# Designing a minibinder against a DUF6252 family protein from Mucilaginibacter

Target sequence: MKKNLLLLSVLFLFLTACGKKDCCVMPKQPFITAEKNSAHWTADPTSSTLVGDTVAIFGTNFSTTLEETLTLQFKASAPGKYTLKGKQAWYYNTIGRDVIVSEYQLDDTFANSVEITAFNKDSNVIAGTFSVKLKHTYPSDKPASLQFLNGKFQIQLHKYK

Starting binder sequence: FYLLPHLNFLEAALEDATDPESIKAIRQMLREVISRLKREKEVPKKYREMLEEAEENVETMDPPALERVVRFLRRILRRRW

Modelled complex:
Amino acid sequence: MKKNLLLLSVLFLFLTACGKKDCCVMPKQPFITAEKNSAHWTADPTSSTLVGDTVAIFGTNFSTTLEETLTLQFKASAPGKYTLKGKQAWYYNTIGRDVIVSEYQLDDTFANSVEITAFNKDSNVIAGTFSVKLKHTYPSDKPASLQFLNGKFQIQLHKYK
Amino acid sequence: FYLLPHLNFLEAALEDATDPESIKAIRQMLREVISRLKREKEVPKKYREMLEEAEENVETMDPPALERVVRFLRRILRRRW
């Protein structure tokens, strides 16, 4: 009874908000996932942004004792495969959301890439996959490398013209 | 919206940005970062006035000036008052 009424109410609200037939379901939750050093990894991508043609994917997790952020940034205007180099990927840990206590930078010897499988320019929704390896730069007592393999994402970007 | 990833992105983007459209978009993003920092962090009056001046003038700043603002915001973000 209560479960059916709650579900019906949520569906009714979404139906009244969906003005076009291609949009007849609840908005999909944005996600970013990967295998981080062989362990399942997930993060919050909702701060991700589009600045001109530059996509910046920010995957954050602030629910752990040591906060983490993965960033990927690259120029893209269409589906396709994009090689990442240099500062196009970072991983860092923080405390208080603002103090970096460890940092990894892209390992350019790995075939670092993002593949965009869908890019809706009207809604700024981007979906795709990624594979990157990062090497530790600070501090010296952390693992030497992080691999993010089988990465997947679907993200609504906040656009800056 | 998380300030630090945006600041890190802006610093990197300003090293490489040369086209007017990218710089325009960077200015818009930086203005929003300044605005959110003002709302989320308590700062002494002197620094709040500097933030307000930066926010007001960001549309006319060249890339070196934008870089200085990003560094200033990073220092403000890290401080405890």
């Amino acid at each position: 009874m209560k479960k059916n009424l709650l579900l019906l109410s949520v569906l009714f609200l979404f139906l009244t908000a969906c003005g076009k037939k291609d949009c007849c379901v609840m908005p999909k939750q944005p996600f970013i996932t990967a295998e981080k050093n062989s362990a399942h990894w997930t993060a919050d991508p909702t701060s991700s942004t589009l600045v001109g043609d530059t996509v910046a994917i920010f995957g954050t997790n602030f629910s752990t004792t040591l906060e983490e952020t993965l960033t990927l940034q690259f120029k893209a205007s269409a589906p396709g495969k994009y090689t990442l180099k240099g500062k196009q990927a970072w991983y860092y840990n923080t405390i208080g959301r603002d103090v970096i206590v460890s940092e990894y930078q892209l390992d350019d010897t790995f075939a670092n890439s993002v593949e965009i499988t869908a890019f809706n320019k009207d809604s700024n929704v981007i979906a795709g996959t990624f594979s990157v390896k990062l090497k530790h730069t600070y501090p010296s007592d952390k693992p030497a490398s992080l691999q993010f393999l089988n990465g997947k994402f679907q993200i609504q970007l906040h656009k800056y013209k | 919206f998380y300030l630090l990833p945006h600041l890190n992105f802006l610093e990197a983007a300003l090293e490489d940005a040369t086209d007017p459209e990218s710089i325009k978009a960077i200015r818009q993003m930086l203005r929003e970062v300044i605005s959110r920092l003002k709302r989320e962090k308590e700062v002494p009056k002197k620094y709040r006035e500097m933030l307000e001046e930066a926010e007001e003038n960001v549309e006319t700043m060249d890339p070196p000036a934008l870089e200085r603002v990003v560094r200033f915001l990073r220092r403000i973000l890290r401080r405890r008052w």

All structures and binding outcomes here come from computer modeling, so each is a prediction rather than a measurement.

Step 1. The starting binder is the first reference, the design against which a change is judged. M29I alters a binder residue in helix 2 that rests against target Y160. Predicted affinity falls, and the reference keeps M29. I29 still touches Y160, but binder A25 and E32 lose their contacts with that ring, including the E32 hydrogen bond. A stiff, β-branched side chain may fit here less easily than flexible methionine, disturbing its neighbors.

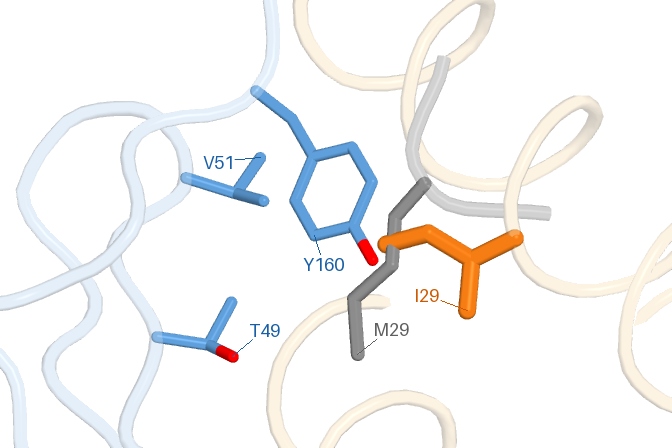
M29I near target T49, V51 and Y160, with the old side chain in gray, the new one in orange and target residues in blue. Here and below, any dashes link polar atoms that lie close in one sampled model; only those that persist from model to model count as bonds in the text.

Step 2. Q28W replaces a helix 2 glutamine that hydrogen-bonds to the backbone of target K161, and L77N replaces a helix 4 leucine lying against target D98. The pair is expected to hurt and is dropped. W28 only grazes K161, and N77 hardly reaches D98. Two contacts are given up for little return, though either change could carry the cost.

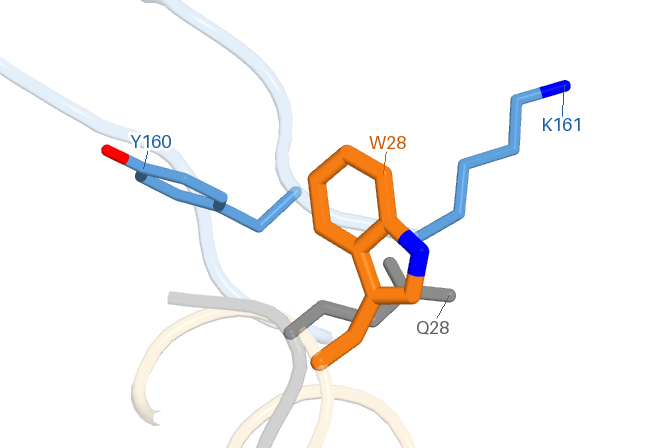
Q28W beside target Y160 and K161.

Step 3. Y2R and A25D come together. Binder Y2, in the N-terminal loop, touches target S47, T60 and F62 and makes a backbone hydrogen bond to S47. Binder A25, in helix 2, meets target V51, Y160 and K161. Predicted affinity falls sharply, so neither change is kept. The binder shifts on the target, R2 sits near the like charge of target R97, and D25 retains only V51. Charge repulsion and a carboxylate beside a nonpolar side chain are both plausible causes.

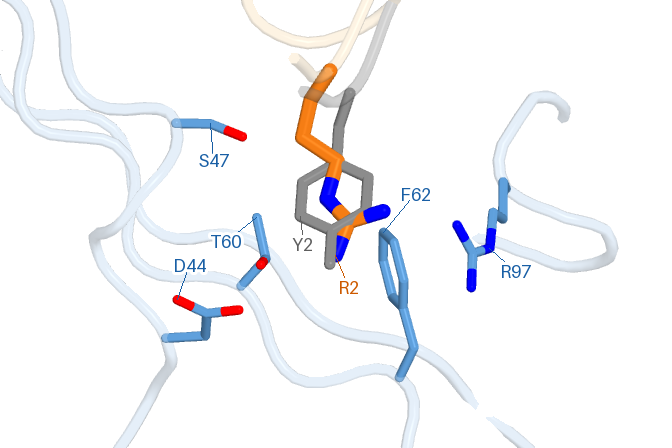
Y2R among target S47, T60, F62 and R97.

Step 4. Y2P alone replaces the same tyrosine, with its contacts to target S47, T60 and F62. This is predicted to stabilize the complex, and the design becomes the reference. P2 stays against S47 and F62 without the hydrogen bond. Elsewhere, binder M29 reaches target T49 and binder K41 forms a salt bridge with target D98. Proline restricts the backbone, which may help hold the loop in a shape suited to this surface.

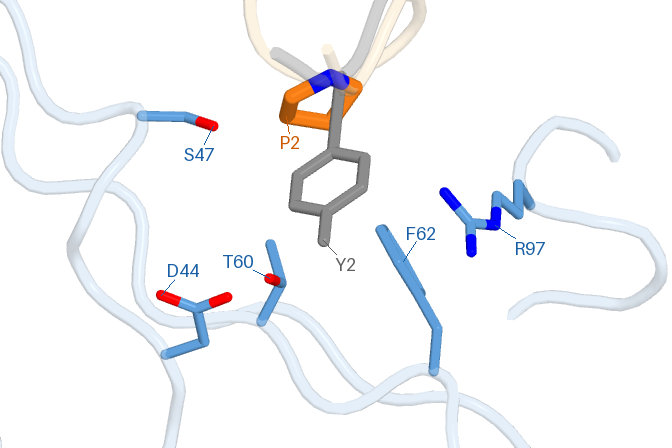
Y2P near target S47, T60 and F62.

Step 5. N8R changes a helix 1 asparagine that touches target W90 and hydrogen-bonds to target Y92. Predicted affinity rises, and R8 is carried forward. The arginine lies against both aromatic rings and forms a salt bridge with target E103. Its long side chain probably covers this aromatic patch better than asparagine can, although the packing and charge effects are not separated here.

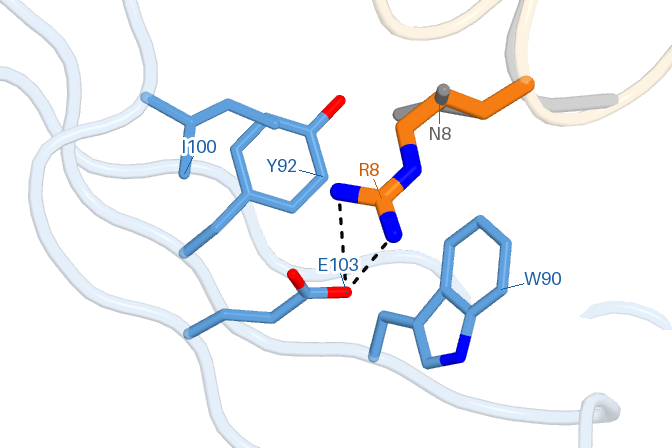
N8R with target W90, Y92 and E103.

Step 6. F1D replaces the binder's first residue, which only brushes target S47 and Y160. With it comes P5L, at a helix 1 proline touching target F58 and T69. Together they are predicted to be strongly deleterious, and the reference stands. D1 hydrogen-bonds to S47 and L5 keeps the proline's partners, but binder P2, H6 and A25 each lose a contact. The terminal charge or the bulkier leucine may unsettle the fit.

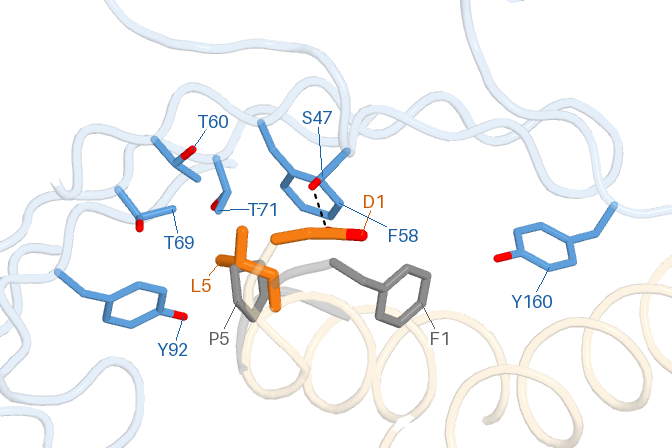
P5L and F1D near target S47, F58, T69 and Y160.

Step 7. A25Q lengthens the binder residue facing target V51, Y160 and K161. The change is predicted to be neutral and is not adopted. Q25 touches V51, K159 and Y160, while binder L4 loses target Y92 and D98 and gains W90. There appears to be room for glutamine, with contacts traded for no net benefit.

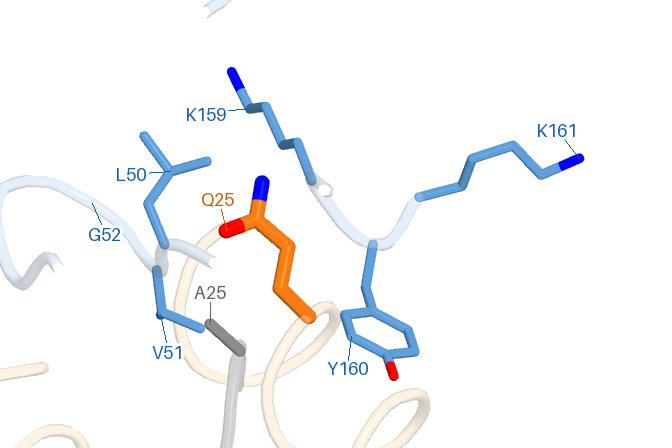
A25Q beside target V51, K159, Y160 and K161.

Step 8. P5A trims the binder proline that sits against target F58 and T69. Predicted affinity holds about level, so P5 stays. A5 touches F58 and Y92 of the target, and its backbone hydrogen-bonds to Y92. A small residue seems sufficient here. Binder R8 loses its salt bridge to target E103, hinting that this pairing is dispensable.

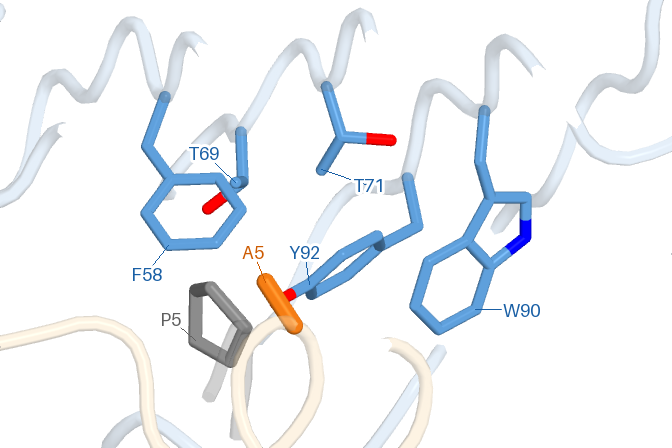
P5A among target F58, T69 and Y92.

Step 9. Q28N shortens a binder glutamine that, in the current reference, leans on target Y160 and hydrogen-bonds to the backbone of target K161. It is predicted to be harmless but offers no advance, and Q28 remains. N28 preserves the hydrogen bond while giving up the ring contact, suggesting that either amide can serve this site.

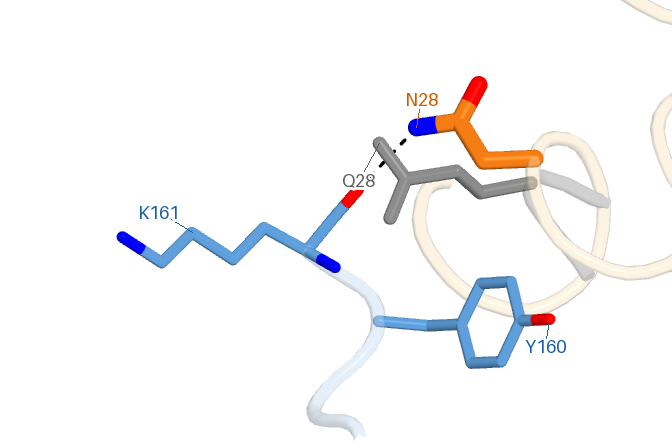
Q28N next to target Y160 and K161.

Step 10. A13M changes a helix 1 alanine with no consistent target contact, and A25Q again replaces the alanine facing target V51, Y160 and K161. The combination is expected to help, and both changes enter the reference. M13 reaches target V51 and T54. Q25 touches V51 and Y160 and hydrogen-bonds to the backbone at target G52 and Y160. Since A25Q alone was predicted to be neutral, the added nonpolar contact from M13 is the likelier source of the gain, though the two may cooperate. Binder R8 again loses its salt bridge to target E103.

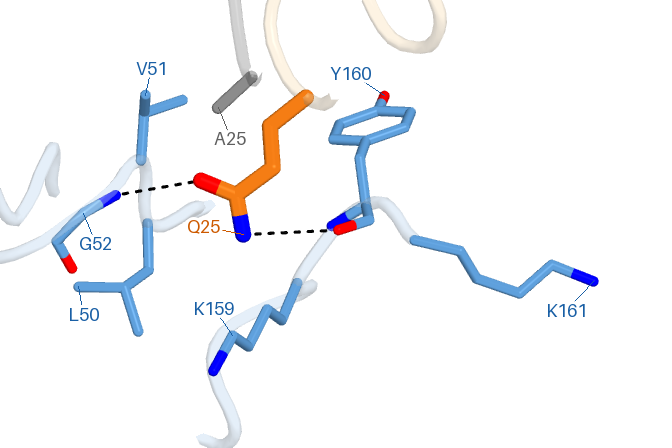
A25Q with target V51, G52 and Y160.

Step 11. R8K replaces the binder arginine, which now lies on target W90 and hydrogen-bonds to the backbone of target K87. Q25N shortens the glutamine that touches target V51 and Y160 and bonds to the G52 and Y160 backbone. These changes are predicted to destabilize the complex greatly and are discarded. K8 contacts target W90, Y92 and I100 and pairs with E103, but N25 keeps only V51, and the binder moves. Asparagine may be too short for glutamine's hydrogen bonds, though a cost from lysine cannot be excluded.

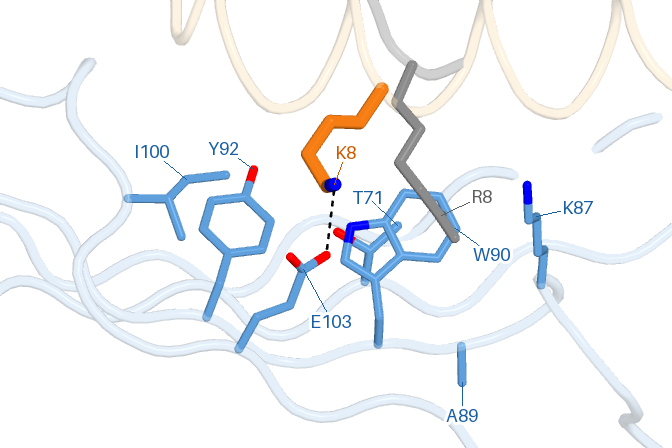
R8K near target K87, W90, Y92, I100 and E103.

Step 12. F1E alone replaces the terminal phenylalanine, with its faint contacts to target S47 and Y160. Predicted affinity falls steeply, and F1 is retained. E1 scarcely touches S47, binder P2 loses target F58, and binder E32 loses its hydrogen bond to target Y160. These contacts do not readily explain so large an effect. Together with step 6, the result suggests that an acidic residue suits this position poorly.

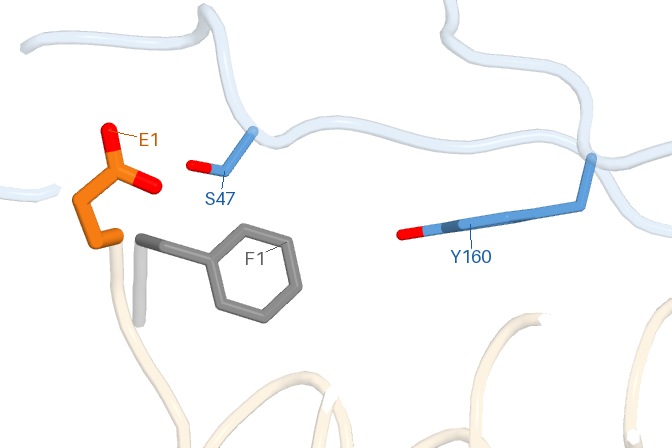
F1E near target S47 and Y160.

Step 13. R8M removes the arginine that touches target W90 and bonds to the K87 backbone, while K24Y replaces a helix 2 lysine resting on target K161. The pair is predicted to be neutral, leaving the reference unchanged. M8 lies against target W90 and Y92, and Y24 keeps the K161 contact. Unless the two changes offset each other, position 8 seems able to work through packing without a positive charge.

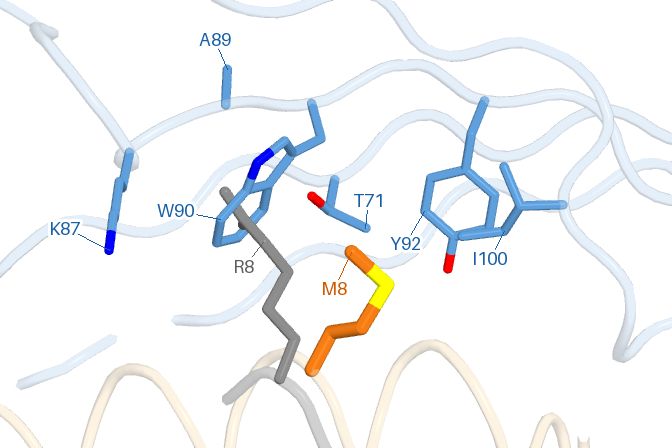
R8M beside target K87, W90 and Y92.

Step 14. F9I and M13Q both alter helix 1. Binder F9 spans target T49, V51, T54, A56, F58 and Q73, and binder M13 adjoins it over V51 and T54. The result is predicted to be very harmful, so both original residues stay. I9 reaches only A56 and F58, Q13 trades packing for a hydrogen bond to T54, and binder Q25 loses its packing against target V51 and Y160. Reduced nonpolar coverage of these target strands is the likely cause, but the share due to each change is unknown.

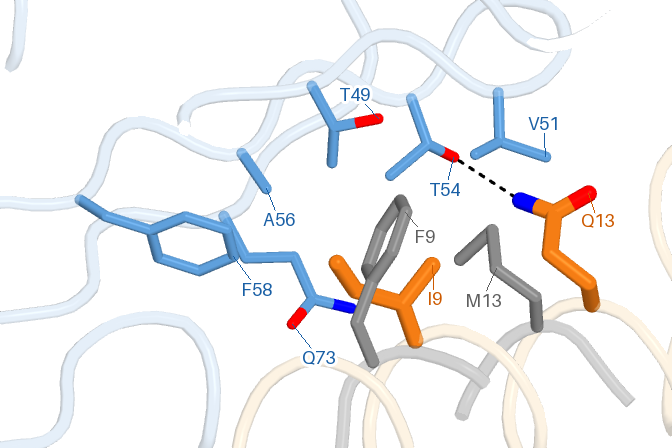
F9I and M13Q over target T49, V51, T54, A56, F58 and Q73.

Step 15. F1M replaces the phenylalanine that brushes target S47 and Y160, and H6L replaces a helix 1 histidine against target F58. Predicted affinity falls, and neither is adopted. M1 makes only faint contacts and L6 still meets F58, while binder L4 loses target Y92 and binder F9 loses target T49. The local contacts give no clear explanation or way to tell the two changes apart.

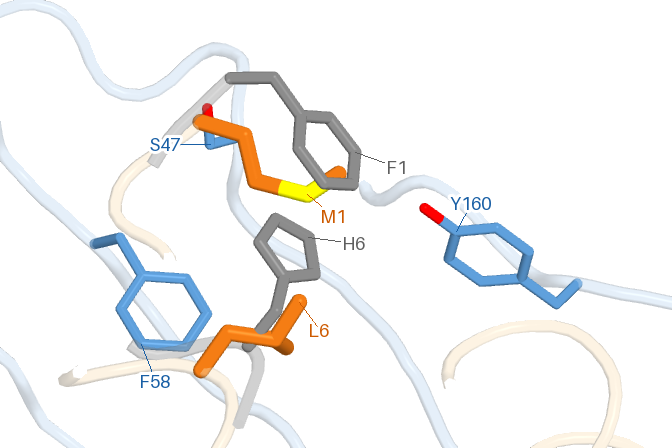
F1M and H6L near target S47, F58 and Y160.

The best design is the reference from step 10, carrying Y2P, N8R, A13M and A25Q. Its modeled interface is confident, and its predicted affinity is far above that of the starting binder.

Final binder sequence: FPLLPHLRFLEAMLEDATDPESIKQIRQMLREVISRLKREKEVPKKYREMLEEAEENVETMDPPALERVVRFLRRILRRRW

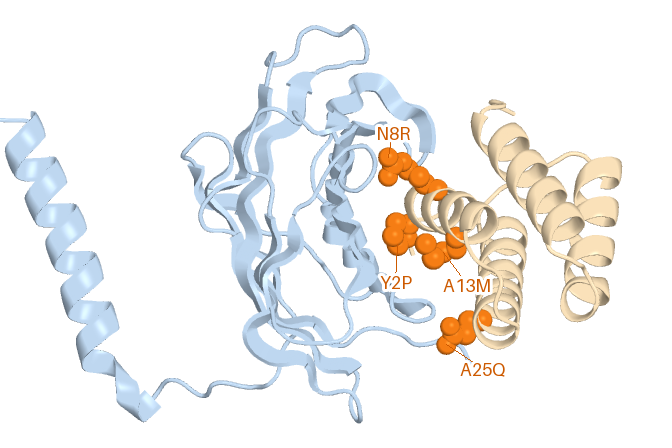
The whole final complex, with the target in pale blue, the binder in pale orange and side chains that differ from the start as orange spheres.

For this target, the predictions favor broad nonpolar coverage of the strands around V51, T54, A56 and F58, supplied by an aromatic ring at binder position 9 and methionine at 13. They favor a long side chain at binder position 8 over target W90, with arginine preferred to asparagine and the salt bridge to target E103 apparently optional. Near the binder's N-terminus, the preferred arrangement is phenylalanine at 1, proline at 2 and a compact residue at 5, with L4 and H6 left in place.

Along helix 2, the predictions favor keeping contact with target Y160 and the nearby backbone, using glutamine at binder position 25, an amide at 28, methionine at 29 and glutamate at 32. Binder K41 and L77 complete the interface at target D98.

The clearest things to avoid are an acidic residue at binder position 1 and isoleucine at 29. Evidence from paired changes also cautions against arginine at 2, leucine at 5, aspartate or asparagine at 25, tryptophan at 28, and thinning the nonpolar contacts at 9 and 13.